# Single substitutions in a nanobody directed at a 15-hydroxyprostaglandin dehydrogenase-like protein

The surface covered by the nanobody combined a loop with a helical segment and its adjoining residues, presenting aromatic and aliphatic side chains alongside a lysine, an aspartate and exposed backbone. It belonged to a 15-hydroxyprostaglandin dehydrogenase [NAD(+)]-like protein from Myxine glutinosa, of which the sequence used may represent a single domain. All structures and effects on binding described here were computed, and none has been tested by experiment.

Target sequence: MNEGEWEKMIAINLLAVINGTKLAVKHMEKDGGVVVNVSSILGFKAFPLCPGYTAAKHGVVGFTRALAAFNKEEGVKVRVNLLCPSVTDTPMLQTSISAKGSGCALGNLQVFNQFFGDEKLEPRTVAEACMRLVEDKSLNGSALKVVASTGAELVQFPELLL

Starting nanobody: DVQLVESGGGLVQPGGSLRLSCAASGDISRIEITGWYRQAPGKQRELVATIKSSGSTNYADSVKGRFTISRDNAKNTVYLQMNSLRPEDTAVYYCNALVEENEYEYVMYWGQGTLVTVSS

Residues are numbered sequentially along each chain, without an antibody numbering scheme. In the starting model, the nanobody's CDR3 lay along target residues K45 to L49, while CDR2 formed hydrogen bonds around target Q110, Q114 and D118. Side chains from all three CDRs met at target F115, and framework residue L47 rested against target Q110 and V111. In each round, a script made one substitution in the current lead, initially the starting nanobody, and the variant was compared with that lead.

## 1. M108A

The CDR3 substitution M108A had a negative predicted effect. The methionine had lain against target P48 and L49, whereas alanine only grazed P48. A long, flexible, nonpolar side chain suits such a hydrophobic patch, and shortening it probably left that surface uncovered. In CDR2, S54 and S56 also lost their hydrogen bonds to target D118. The starting nanobody remained the lead.

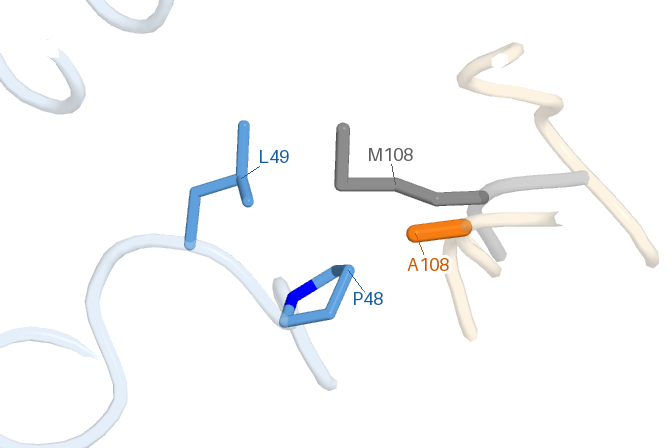
M108A near target P48 and L49, with the old side chain in gray, the new one in orange and target residues in blue. Here and below, any dashes link polar atoms that lie close in one sampled model; the discussion ignores those that don't recur across predictions.

## 2. Y106R

For Y106R, also in CDR3, the predicted effect was strongly negative. The tyrosine had nestled against target K45, F47 and F115 while its backbone hydrogen-bonded to that of A46. The arginine variant could not be placed reliably on the target, so its contacts were unknown. Plausibly, a flexible cation was a poor replacement for a ring between phenylalanines and beside a positively charged lysine. Y106 was retained.

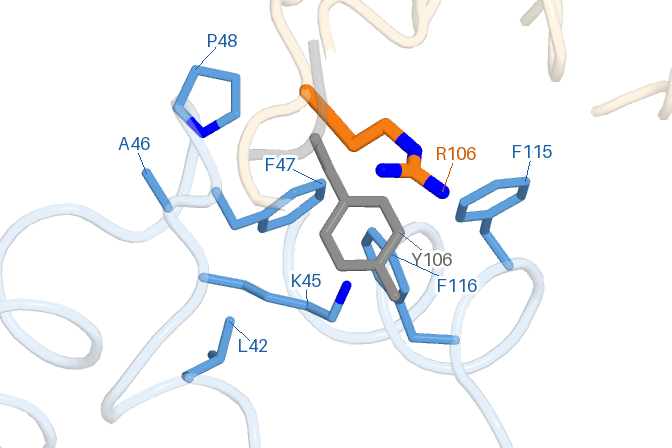
Y106R among target residues including K45, A46, F47 and F115.

## 3. E100G

Introducing E100G into CDR3 gave a negative predicted effect. The glutamate had formed a salt bridge with target K45, and glycine kept no consistent contact with the target. Loss of the charge pair was the simplest explanation, although glycine may also have made the loop more flexible. The substitution was discarded.

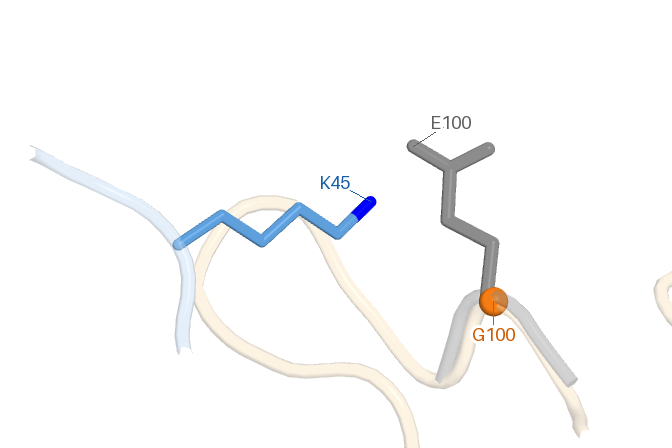
E100G beside target K45.

## 4. Y104G

The predicted effect of Y104G in CDR3 was large and negative. Y104 had engaged the target through a main-chain hydrogen bond with A46, and the glycine variant yielded no dependable binding arrangement. Glycine can in principle make the same bond, which suggested that the side chain mattered indirectly, perhaps by holding the loop in a shape that presented its backbone to the target. The lead was unchanged.

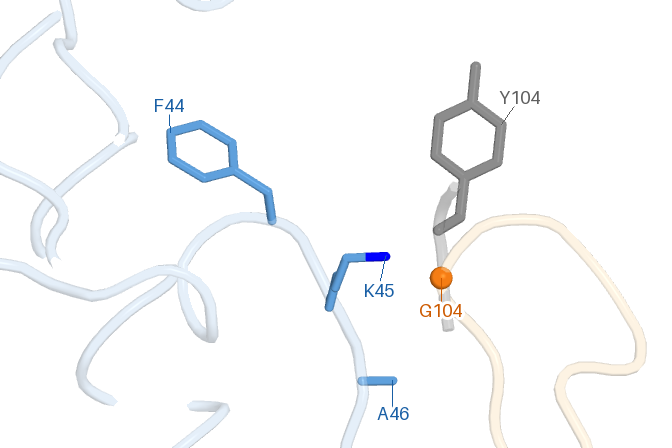
Y104G near target F44, K45 and A46.

## 5. Y104Q

Y104Q, at the same CDR3 position, had a strongly negative predicted effect. The modeled placement was again too uncertain to show whether the backbone bond to target A46 survived. Since glutamine restricts the backbone more than glycine does, glycine's flexibility alone could not account for both results. The feature missing from both variants was the aromatic ring, which may have supported the local structure. Y104 stayed in place.

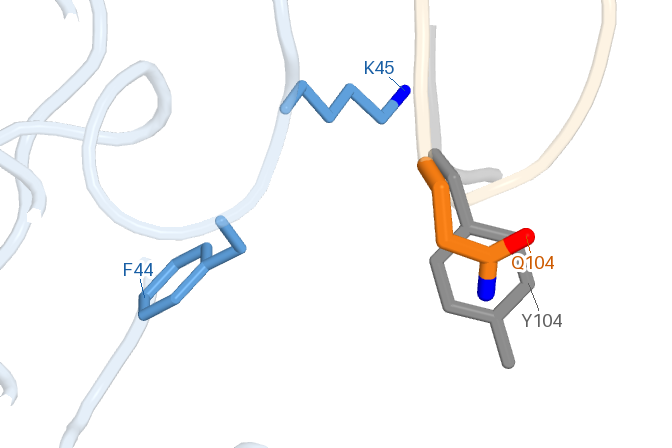
Y104Q near target F44 and K45.

## 6. E100D

With E100D in CDR3, the predicted effect was positive. Aspartate preserved the salt bridge to target K45, and nearby binder residue N102 gained a backbone hydrogen bond to the same lysine. Being one methylene shorter than glutamate, aspartate may have held the loop and the lysine in a geometry that allowed both interactions. Together with round 3, this pointed to a preference for a compact acidic side chain. The E100D variant became the current lead.

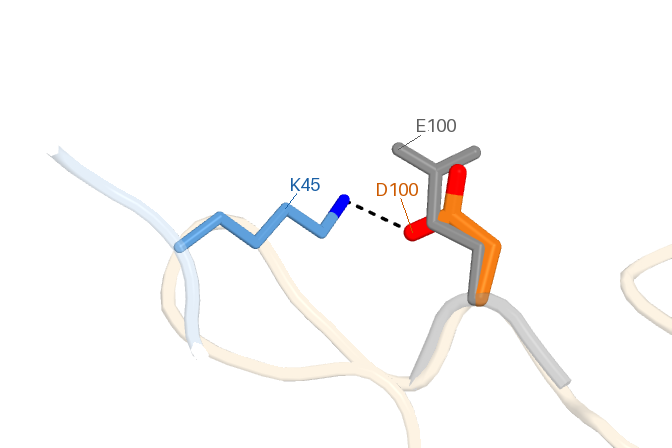
E100D beside target K45.

## 7. E105Q

The CDR3 substitution E105Q was essentially neutral in its predicted effect. Both glutamate and glutamine only brushed target K45 and A46, so the charge at this position appeared to contribute little despite the neighboring lysine. The hydrogen bond from binder S56 to target D118 disappeared without an evident net cost. The current lead kept E105.

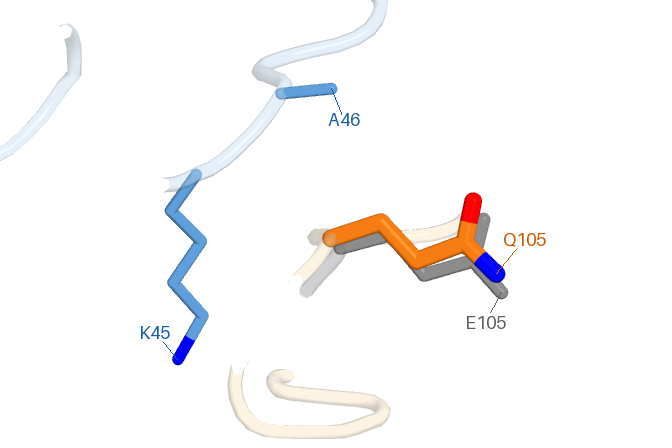
E105Q near target K45 and A46.

## 8. S56Y

A strongly negative predicted effect followed from S56Y in CDR2. The serine had hydrogen-bonded to target D118 and, through its backbone, to Q114. Tyrosine instead lay against target D118 and E119 and bonded to their backbone, and the nanobody shifted on the surface. Binder E32 left target F115 and, along with I33, met T88, while binder L47 moved from target G107 and Q110 to Q114. The ring was probably too bulky for the original arrangement, and the new contacts evidently did not compensate for the displacement. S56 was retained.

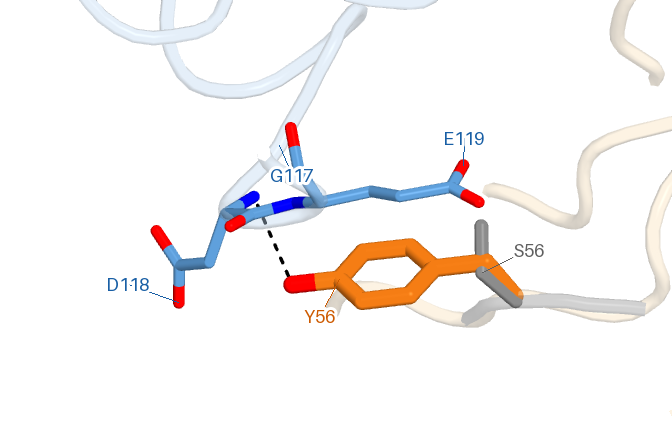
S56Y near target G117, D118 and E119, with the previous binder superimposed on the new pose.

## 9. Y106E

Y106E in CDR3 produced a negative predicted effect. Glutamate kept the backbone bond to target A46 and the contacts with K45 and F47, and it added a contact with P48 and a salt bridge to K45. However, it lost the tyrosine's contact with target F115. Binder K52 also ceased to lie against target D118, and S56 lost its hydrogen bond to that residue.

An acid probably suited the adjacent lysine better than arginine had in round 2, but neither charged residue appeared able to replace a ring in these largely nonpolar surroundings. The current lead was unchanged.

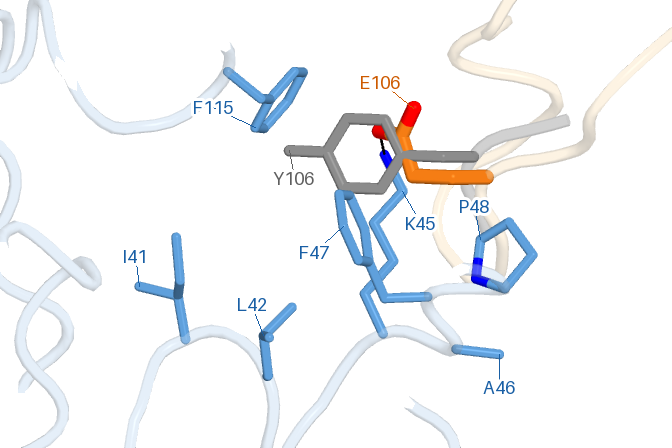
Y106E among target residues including K45, A46, F47, P48 and F115.

## 10. Y104F

Y104F made little difference to predicted binding. Phenylalanine maintained the main-chain hydrogen bond between CDR3 and target A46. Set against the glycine and glutamine variants, this suggested that the ring was the useful part of the tyrosine and that its hydroxyl was dispensable, although the contacts did not reveal how the ring helped. The substitution was not carried forward.

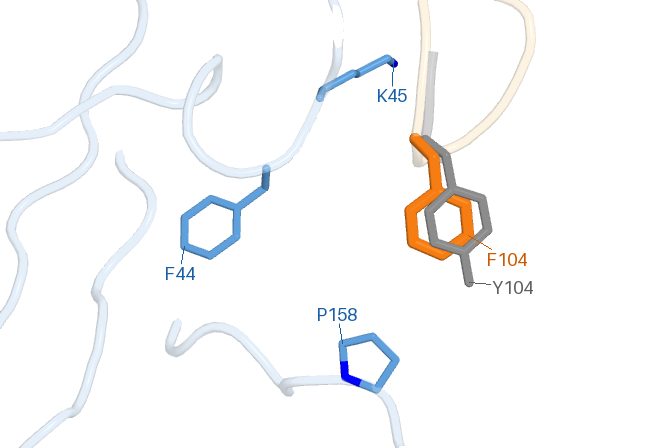
Y104F near target F44, K45 and P158.

## 11. E103T

For E103T in CDR3, the predicted effect was negligible. Threonine, like the glutamate before it, made only marginal contact with target F44 and K45, consistent with a peripheral position that needed neither charge nor length. A contact appeared between binder N58 and target Q114 but brought no clear advantage. E103 remained in the current lead.

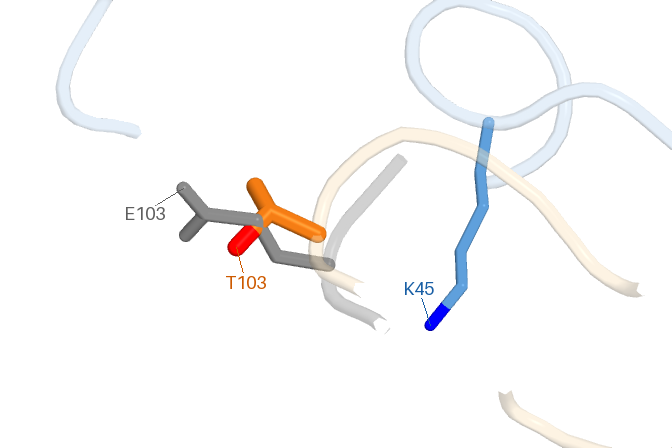
E103T near target K45.

## 12. N102Q

Predicted binding stayed about level with N102Q in CDR3. The hydrogen bond to target K45 came from the backbone of this residue and persisted with glutamine, which probably explained why a longer amide side chain was tolerated. Binder Y106 additionally reached target L42, with no apparent benefit. The current lead kept N102.

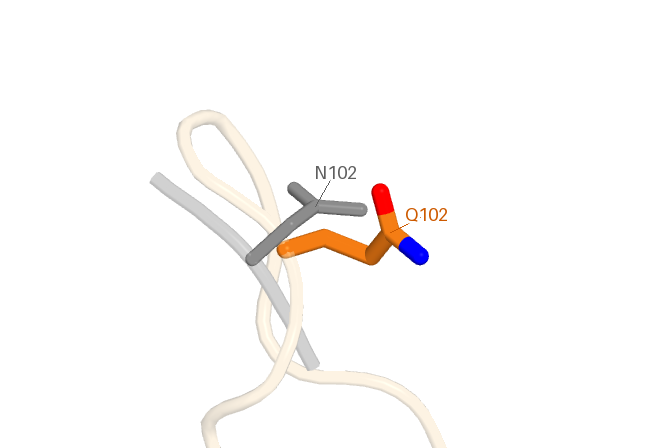
N102Q, with no target residue close enough to be drawn.

## 13. Y106F

Y106F had a neutral predicted effect. Phenylalanine reproduced the tyrosine's contacts with target K45, F47 and F115, as well as the backbone bond between CDR3 and A46. Of the replacements tried at this position, only the aromatic one matched tyrosine, supporting the inference that the site favored a ring and had little use for the hydroxyl. Y106 was kept.

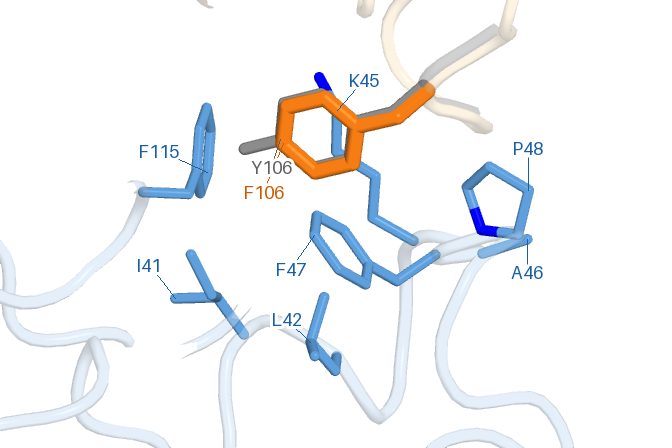
Y106F among target residues including K45, A46, F47 and F115.

## 14. I33V

In CDR1, I33V had a negative predicted effect. Both isoleucine and valine rested against target F115, so the contacts alone did not explain the difference. Valine is smaller by one carbon and may have filled the space beside the phenyl ring less completely. The substitution was not adopted.

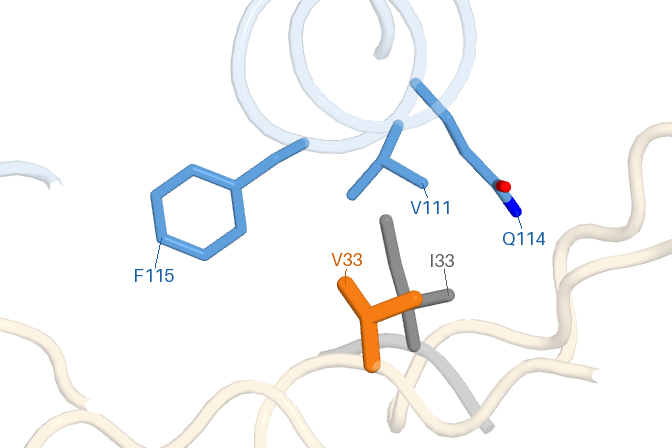
I33V near target V111, Q114 and F115.

## 15. N58D

No appreciable predicted effect accompanied N58D in CDR2. Asparagine had only skimmed target Q110, V111 and Q114, whereas aspartate hydrogen-bonded to Q110 and lay against both glutamines. The cost of removing water from a carboxylate, with only neutral partners to receive it, may have offset these added contacts. The current lead retained N58.

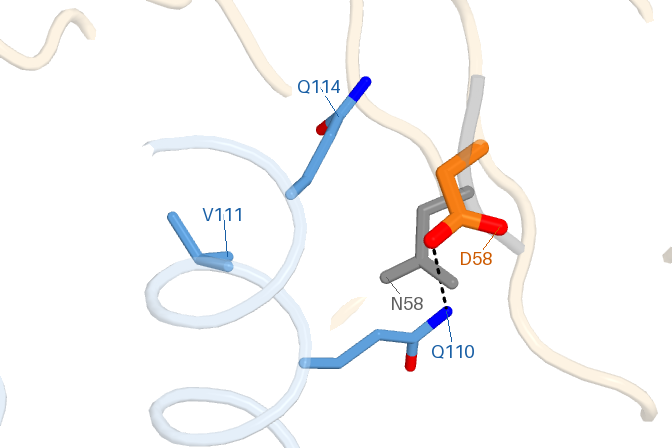
N58D near target Q110, V111 and Q114.

## 16. I33L

The predicted effect of I33L in CDR1 was positive. Leucine kept the contact with target F115 and extended it to Q114. It has the same volume as isoleucine but branches farther from the backbone, which may have let it fill this space more fully, in keeping with the poorer result for the shorter valine. The gain came despite the loss of the contact between binder L47 and target Q110 and of the hydrogen bond from binder S56 to target D118. This variant became the current lead.

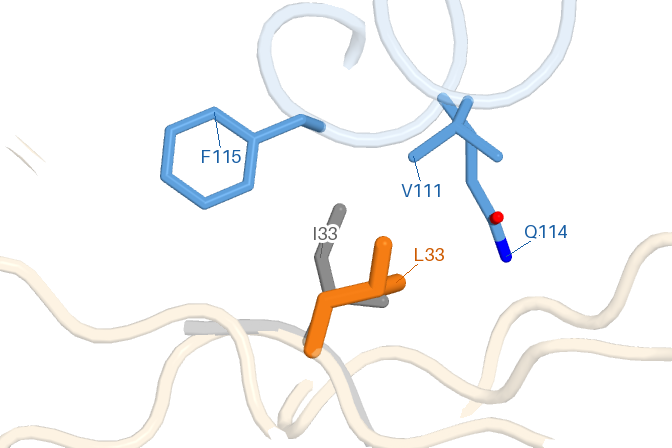
I33L near target V111, Q114 and F115.

## The resulting design

The best design overall carried I33L and E100D. Its predicted binding was much better than that of the starting nanobody, and its interface was modeled with moderate confidence.

Final nanobody: DVQLVESGGGLVQPGGSLRLSCAASGDISRIELTGWYRQAPGKQRELVATIKSSGSTNYADSVKGRFTISRDNAKNTVYLQMNSLRPEDTAVYYCNALVDENEYEYVMYWGQGTLVTVSS

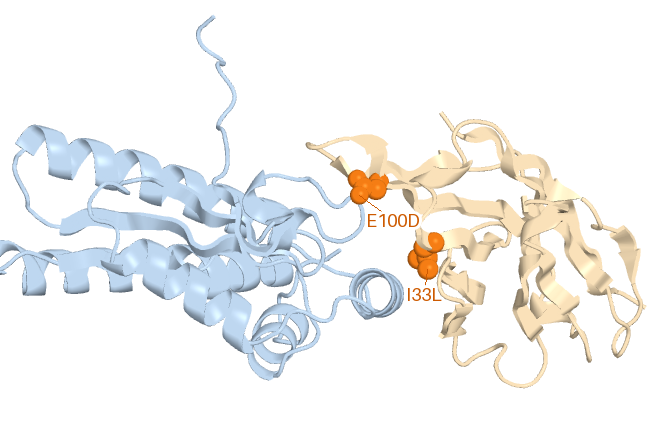
The whole final complex, with the target in pale blue, the binder in pale orange and the side chains that differ from the start as orange spheres.

## What the predictions favored at this site

The predictions favored close nonpolar coverage of target F47, P48, L49 and F115. This meant an aromatic ring at binder position 106, leucine over isoleucine or valine at 33, and methionine over alanine at 108. Along the target loop, they favored an acid at binder position 100, preferably aspartate, to pair with target K45. They also favored tyrosine or phenylalanine at binder position 104, whose backbone joined that of 106 in bonding to target A46.

Around target Q114 and D118, the small serine at binder position 56 was preferred to tyrosine, although its bond to D118 appeared expendable. Binder T50, K52 and S54 supplied polar contacts there, and E32, L47 and L98 added surface contact at the interface, but none of these was varied. Binder positions 58, 102, 103 and 105 each tolerated the one polar replacement tried.

The changes to avoid, according to the predictions, were a charge at binder position 106, loss of the ring at 104, removal of the acid at 100, smaller side chains at 33 or 108, and bulk at 56. An added salt bridge or hydrogen bond did not by itself ensure better predicted binding, and both substitutions that were kept refined the shape of a side chain while preserving its chemistry.